Side-chain replacements in a minibinder against a GNAT family N-acetyltransferase

The target is a GNAT family N-acetyltransferase from Rhodospirillales, possibly a single domain of it.

Target sequence: MMLSLQPVTDLAPFADLLRASGLPADDLTQPGRRFWRAVTGDGVTIGYGGLEGDGADVLLRSVVIDSRSRGSGSGRALVALLLAEAKAGGASKVWLLTLSAADFFRHLGFSVAARAAAPAAITTSQQFSALCPASAQLLVTSV

Starting binder: QKPFSDKENFEAFFFLLFLYLELRADPNVTPEQLARLKRLIYRKFKKRGRMDLWEKFERDIREQ

Backbone model:
Amino acid sequence: MMLSLQPVTDLAPFADLLRASGLPADDLTQPGRRFWRAVTGDGVTIGYGGLEGDGADVLLRSVVIDSRSRGSGSGRALVALLLAEAKAGGASKVWLLTLSAADFFRHLGFSVAARAAAPAAITTSQQFSALCPASAQLLVTSV
Amino acid sequence: QKPFSDKENFEAFFFLLFLYLELRADPNVTPEQLARLKRLIYRKFKKRGRMDLWEKFERDIREQ
């Protein structure tokens, strides 16, 4: 499956999608956020994802895979494209918070990190400090 | 032909890294099959002039 990222330009329908998926959507318009649709060569949207931050440590966030695309390797492909975006932007580490997908990300080489180990760029984010439940696991990978 | 951009090389890097990690964890994949994939990854980045990404690949799979 050939996949590419297209920037999300209309945040209102994207916010609706995130809320329906149980994901935080109240901060999408704040600076330092970039969001993409993942689209096949024939124009089918298979998912979404975003990056937050512009330094050496960035947050991978708002990852949603269309239910009809799950189990087809689409999530793996989406994350590969997003990590490439982060690396091209100058990141050294990519962090994420997840309630239920830790095993998926660990199979892609992410490691569980203690919240106390997170750098200031991550701990001061709204996702970390307010929007995600305290029970979410923190994961990290180097890019 | 235009050379691959940094972003295109990073995309290829993460795709191949994730494929390698998946196959290494698969009990049906032999060590010979895995070594063949590793050699193909080496040749890809050598041909692209991106031996920095080959070195990162080797580091990343060692740390996993």
């Amino acid at each position: 499956m050939m996949l590419s990222l297209q920037p999300v330009t209309d945040l209102a329908p994207f916010a609706d999608l995130l809320r329906a998926s149980g994901l935080p959507a109240d901060d999408l318009t704040q600076p330092g956020r970039r969001f993409w649709r993942a689209v096949t060569g024939d124009g089918v949207t298979i998912g979404y994802g975003g990056l937050e931050g512009d330094g050496a440590d960035v947050l991978l966030r708002s990852v949603v895979i269309d239910s009809r695309s799950r189990g087809s390797g689409s999530g793996r492909a989406l994350v590969a494209l997003l990590l490439a975006e982060a690396k091209a932007g100058g990141a050294s580490k990519v962090w994420l918070l997840t309630l239920s997908a830790a095993d998926f990300f660990r199979h892609l080489g992410f490691s569980v990190a203690a919240r106390a180990a997170a750098p200031a760029a991550i701990t001061t984010s709204q996702q970390f400090s307010a929007l995600c439940p305290a029970s979410a696991q923190l994961l990290v990978t180097s890019v | 032909q235009k050379p691959f951009s940094d972003k295109e090389n990073f995309e290829a890097f993460f795709f191949l890294l994730f494929l390698y990690l998946e196959l290494r964890a698969d009990p049906n994949v032999t060590p010979e099959q895995l070594a063949r994939l590793k050699r193909l990854i080496y040749r890809k980045f050598k041909k692209r002039g991106r031996m920095d990404l080959w070195e990162k690949f080797e580091r990343d799979i060692r740390e996993q």

All structures and binding changes here are computed predictions, not measurements.

The first candidate changes the binder's Glu11 to Phe, Phe18 to Met and Arg48 to Asn. Glu11 touches target Leu81 and Ala84, Phe18 sits among target Arg76, Val79, Ala80, Leu83 and Leu108, and Arg48 makes no lasting contact. For binding to the target, the combination is predicted to be detrimental. Phe11 reaches target Ala77, Ala80 and Leu81, while binder Phe15 gives up Ala80 and Leu81 for Arg76. Met18 loses target Leu83, and binder Lys56 loses its hydrogen bond to the target's Ser142 backbone. These losses may outweigh the gains.

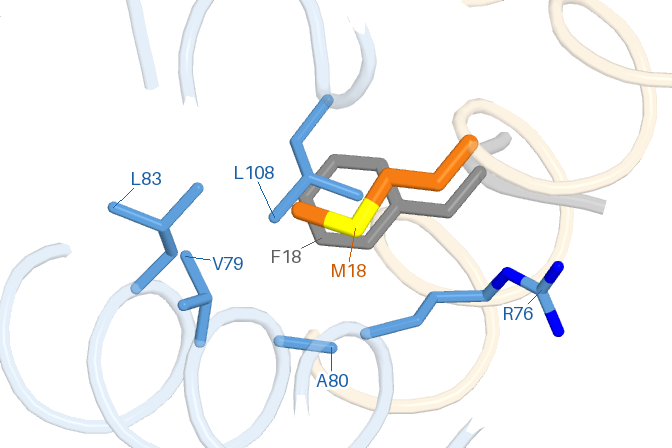
Phe18 to Met, with the old side chain gray, the new one orange, and target residues including Val79, Leu83 and Leu108 blue. Only one of the repeated predictions is pictured each time, with dashes for its possible hydrogen bonds; a bond that most other predictions lack is treated as absent in the text.

Again from the starting binder, Lys7 goes to Leu, Glu11 to Met and Phe15 to Ile. Lys7 forms a salt bridge with target Glu85, Glu11 lies beside target Leu81, and Phe15 covers target Ala77, Ala80 and Leu81. With these replacements, predicted affinity falls sharply. No reliable bound arrangement emerges, perhaps because a charge pair and a broad aromatic contact disappear together.

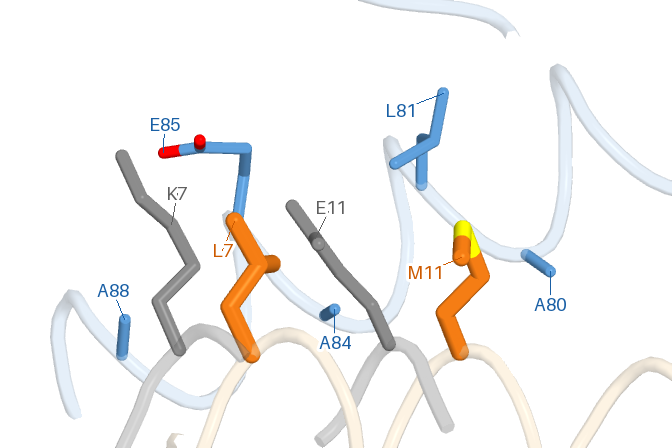
Lys7 to Leu and Glu11 to Met, near target Leu81, Ala84 and Glu85.

Next come Phe10 to Tyr, Phe14 to Tyr and Gln64 to His. Phe10 rests on target Ala84, Lys87 and Ala88, and Phe14 on target Ala80, Leu83, Ala84, Lys87 and Val143. Gln64 hydrogen-bonds to the target's Gly109 backbone. In this variant, modelled recognition is much poorer than in the starting binder. The binder docks differently, and none of the new residues holds a contact. The added hydroxyls may be hard to bury against a largely nonpolar surface.

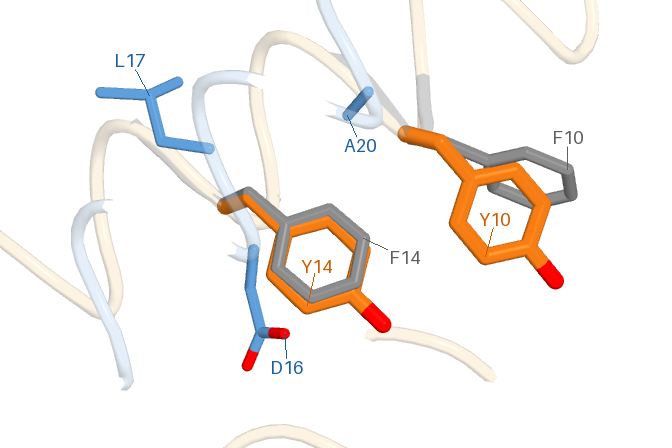
Phe14 to Tyr and Phe10 to Tyr, with the old binder overlaid on the new pose, near target Asp16, Leu17 and Ala20.

Another candidate combines Glu11 to Phe, Phe15 to Tyr and Phe18 to Met. The old residues line the binder's first helix, facing the target helix from Arg76 to Ala84. For binding, this set is predicted to be beneficial, and it becomes the best design so far. Tyr15 hydrogen-bonds to target Arg76, which binder Leu19 now touches too. Phe11 covers target Ala77, Ala80 and Leu81, and Met18 keeps all of Phe18's partners, though binder Lys56 again loses its hydrogen bond. Since the first candidate also has Phe11 and Met18, Tyr15 probably makes the difference by offering the arginine a polar partner, although the two also differ at position 48.

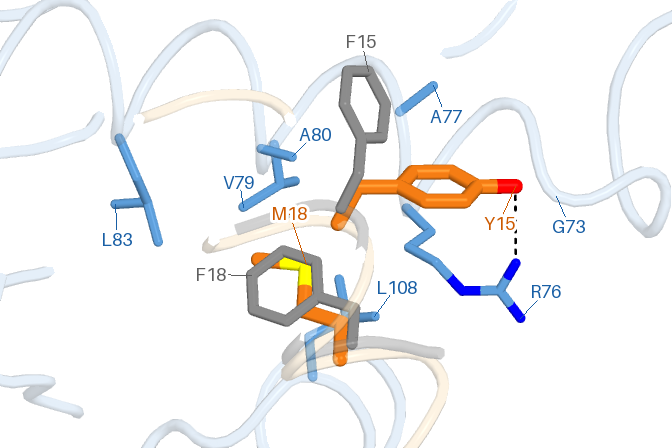
Phe18 to Met and Phe15 to Tyr, near target Arg76, Ala77 and Leu83.

On that background, Phe14 goes to His, Leu19 to Ile and Glu22 to Ile. Phe14 lies against target Leu83 and Val143, while Leu19 touches target Arg76 and Glu22 forms a salt bridge with it. Computed affinity falls steeply, and the binder has no dependable placement. Likely costs are a polar ring in a hydrophobic spot and the loss of the arginine's countercharge.

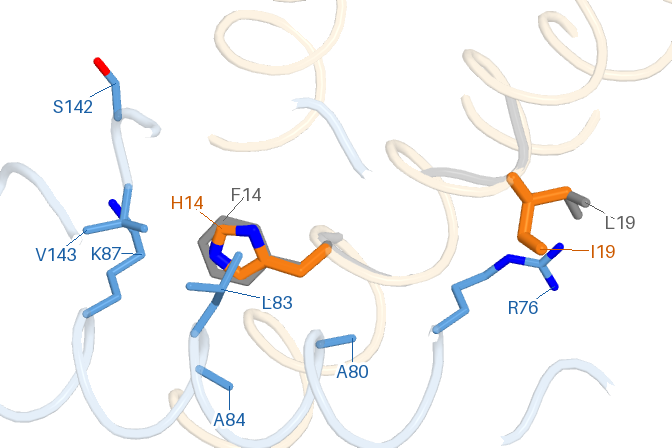
Phe14 to His and Leu19 to Ile, overlaid on the earlier pose, near target Arg76, Leu83 and Val143.

The next replacements are Phe10 to Leu, Met18 to Pro and Leu19 to Trp. Their target partners include Ala88, Val79 and Arg76, respectively. Predicted recognition is far poorer than in the best design so far, with no convincing complex. Proline lacks the backbone NH needed for helical hydrogen bonding, so it may distort the main binding helix.

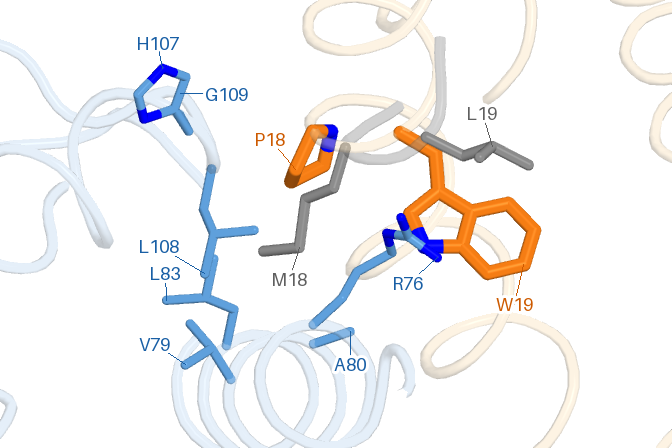
Met18 to Pro and Leu19 to Trp, overlaid on the earlier pose, near target Arg76, Val79 and Leu108.

Phe10 to Tyr, Phe11 to Met and Phe14 to Val alter the rings that cover the target helix from Ala77 to Ala88. For binding, the set is predicted to be strongly detrimental. The binder's position becomes uncertain. Alanines offer little protruding surface, so large binder side chains may be needed to close the gap, and valine has little reach.

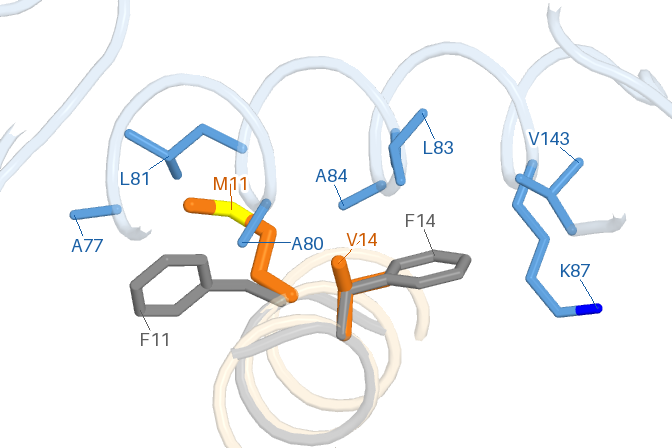
Phe14 to Val and Phe11 to Met, overlaid on the earlier pose, near target Ala80, Leu81 and Ala84.

The following candidate takes Phe14 to Asp, Leu19 to Met and Gln64 to Ile. Phe14 meets target Leu83, Leu19 meets target Arg76, and Gln64 bonds to the target's Gly109 backbone. Expected affinity drops a long way, and no clear binding mode remains. Burying aspartate is probably costly even near target Lys87, and isoleucine's side chain cannot hydrogen-bond.

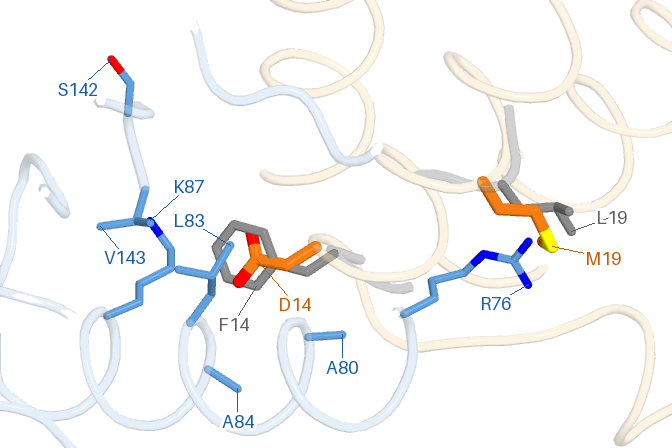
Phe14 to Asp and Leu19 to Met, overlaid on the earlier pose, near target Arg76, Leu83 and Lys87.

Then come Leu21 to Phe, Leu40 to Lys and Lys46 to Arg. Leu21 only grazes target Gly109, and the other two, in the binder's second helix, have no consistent target partner. Modelled recognition is improved over the best design so far, and all three replacements carry forward. Phe21 settles against target Gly109, and binder Glu22 adds a contact with target Leu108. Glycine leaves its backbone accessible, which plausibly suits a flat ring, but the second-helix changes may also contribute.

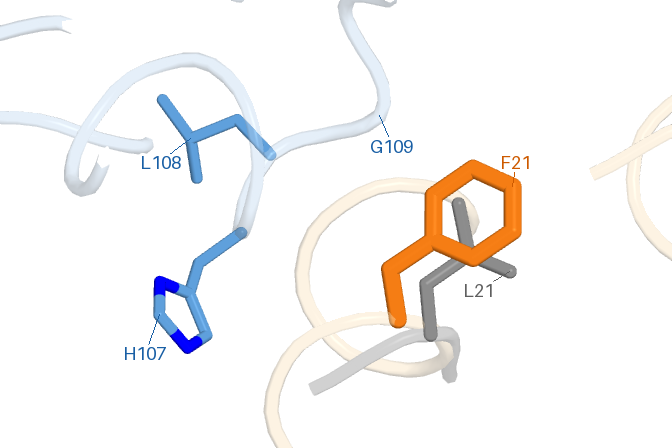
Leu21 to Phe, near target His107, Leu108 and Gly109.

From this design, Phe14 goes to Asp, Met18 to Asp and Lys56 to Tyr. Phe14 and Met18 share target Ala80 and Leu83, and Lys56 leans on target Val143. For binding, these replacements are predicted to be very detrimental. No trustworthy docking results, probably because two carboxylates would have to shed water to enter the hydrophobic center of the interface.

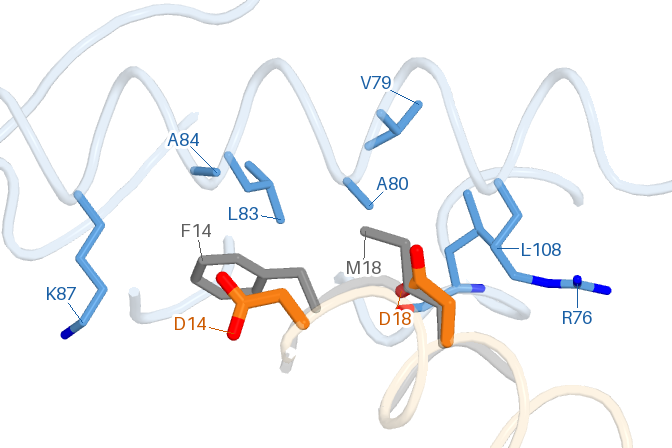
Met18 to Asp and Phe14 to Asp, overlaid on the earlier pose, near target Val79, Ala80 and Leu83.

Next are Phe11 to Ile, Tyr15 to Phe and Met18 to Phe. Phe11 here touches target Met1 as well as Ala77, Ala80 and Leu81, Tyr15 bonds to target Arg76, and Met18 nestles by target Val79. Predicted affinity falls heavily, leaving the complex ill defined. Phe15 and Phe18 both dock in the starting binder, so the combination is the likely problem: the tyrosine's hydrogen bond goes just as position 11 shrinks and position 18 stiffens.

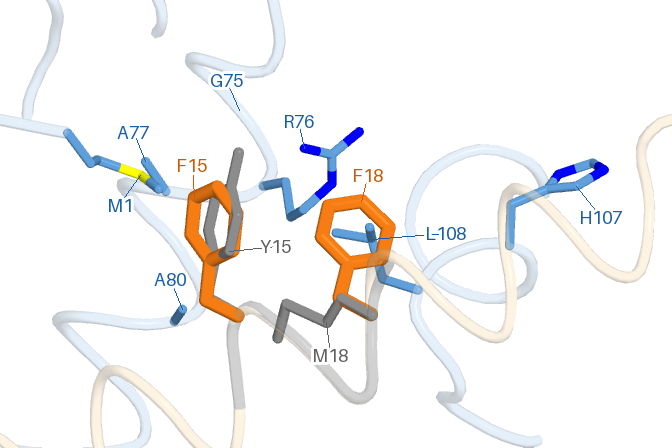
Met18 to Phe and Tyr15 to Phe, overlaid on the earlier pose, near target Arg76, Ala77 and Leu108.

Another set is Leu19 to Phe, Glu22 to Asn and Leu53 to Tyr. Leu19 and Glu22 engage target Arg76, Glu22 also touches target Leu108, and Leu53, in the third helix, brushes target Lys87. Computed recognition is much poorer than in the best design so far, without a credible bound structure. Neutral asparagine cannot keep the salt bridge, and the larger rings may add crowding.

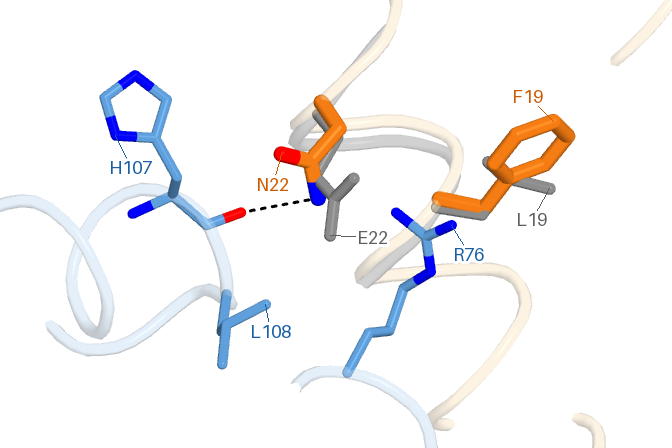
Glu22 to Asn and Leu19 to Phe, near target Arg76, His107 and Leu108.

Phe11 to Leu, Phe14 to Leu and Leu53 to Phe follow. The old rings cover target Leu81 and Leu83, respectively, while Leu53 just reaches target Lys87. The predicted effect on binding is severely detrimental, and the binder finds no settled position. All three sites stay nonpolar, which suggests that size and shape matter beyond hydrophobicity.

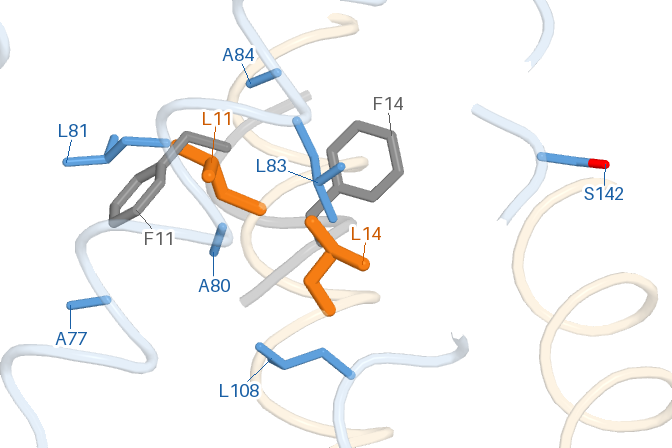
Phe14 to Leu and Phe11 to Leu, near target Ala80, Leu81 and Leu83.

The next candidate has Phe14 to Tyr, Met18 to Gln and Leu19 to Tyr. Phe14 and Met18 both contact target Leu83, and Leu19 rests on target Arg76. Modelled affinity falls markedly, with no reliable interface to inspect. Positions 14 and 18 keep roughly their size, so the polar groups introduced there are a plausible cause.

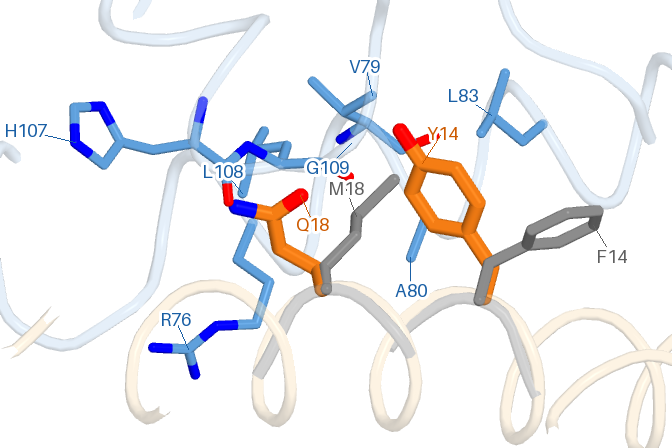
Phe14 to Tyr and Met18 to Gln, overlaid on the earlier pose, near target Val79, Leu83 and Leu108.

Tyr15 to Ile, Met18 to Phe and Phe21 to Ala replace residues touching target Arg76, Leu83 and Gly109, respectively. Predicted recognition is far below that of the best design so far. The binder shifts: Ile15 touches only target Ala80, Phe18 misses target Val79 and Leu83, and Ala21 holds no contact. Binder Leu19, Glu22 and Gln64 also lose interactions. The smaller residues at 15 and 21 may leave the helix poorly anchored.

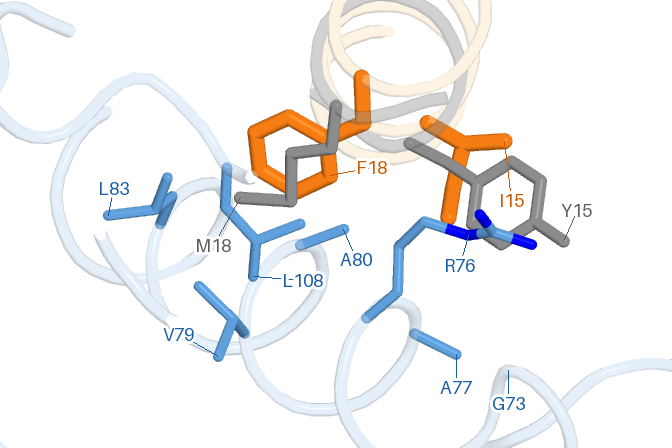
Met18 to Phe and Tyr15 to Ile, near target Arg76, Ala80 and Leu108.

Another candidate changes Phe10 to Leu, Tyr15 to His and Leu53 to Ala. Phe10 and, marginally, Leu53 contact target Lys87, while Tyr15 bonds to target Arg76. For binding, this is expected to be highly detrimental. The docking is unresolved, so contacts cannot explain the result, though histidine may be too short to stand in for tyrosine.

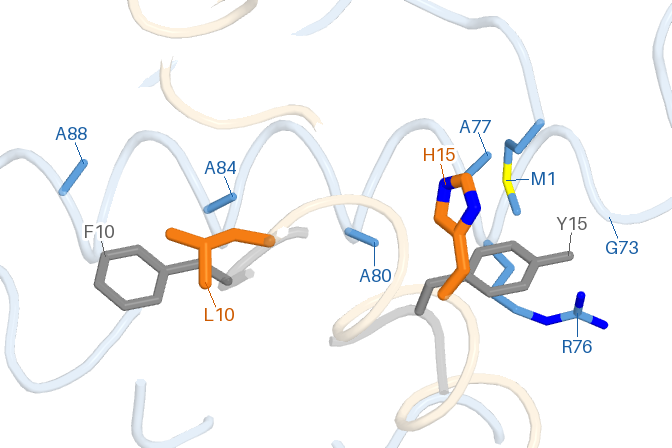
Tyr15 to His and Phe10 to Leu, overlaid on the earlier pose, near target Arg76, Ala84 and Ala88.

Phe11 to Leu, Met18 to Phe and Gln64 to Thr affect contacts with target Ala77, Val79 and Gly109, respectively, among others. Predicted affinity falls substantially. In a shifted pose, Leu11 keeps only target Ala80 and Leu81, Phe18 keeps only target Ala80 and Leu108, and Thr64 disengages. Binder Tyr15 loses target Arg76, and binder Phe14 loses target Lys87. A rigid ring at 18 may fit this background less well than flexible methionine.

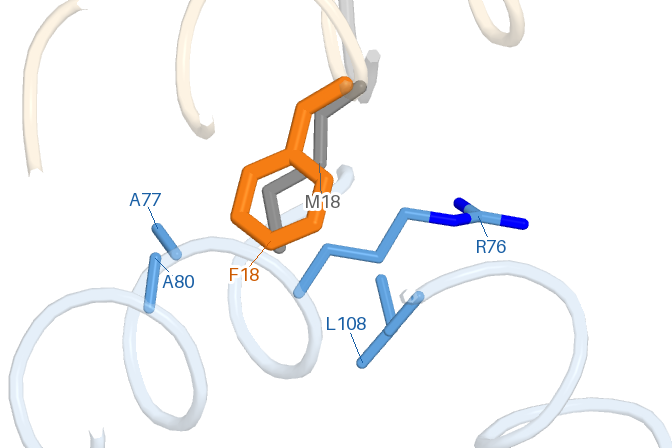
Met18 to Phe, with the old binder overlaid on the new pose, near target Arg76, Ala80 and Leu108.

The best design overall carries Glu11 to Phe, Phe15 to Tyr, Phe18 to Met, Leu21 to Phe, Leu40 to Lys and Lys46 to Arg. It is predicted to bind far better than the starting binder, with a confidently modelled interface.

Final sequence: QKPFSDKENFFAFFYLLMLYFELRADPNVTPEQLARLKRKIYRKFRKRGRMDLWEKFERDIREQ

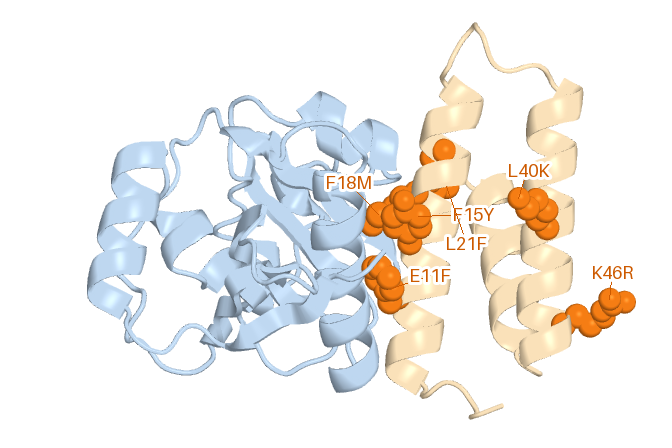
The final complex, with the target pale blue, the binder pale orange and the replaced side chains as orange spheres.

The predictions favor a binder helix that lays Phe10, Phe11 and Phe14 across the target's alanine-rich helix, with flexible Met18 reaching target Val79, Leu83 and Leu108. Around that core, they favor Tyr15, Leu19 and acidic Glu22 at target Arg76, and basic Lys7 opposite target Glu85. Phe21 and hydrogen-bonding Gln64 meet target Gly109, while Lys56 rests on target Val143.

They disfavor polar or charged side chains at binder positions 14 and 18, proline within the helix, smaller substitutes for the aromatic residues, and removal of the target arginine's partners. Every candidate that replaces Phe14 fares far worse, but the replacements always come in groups, so each single-position preference remains an inference.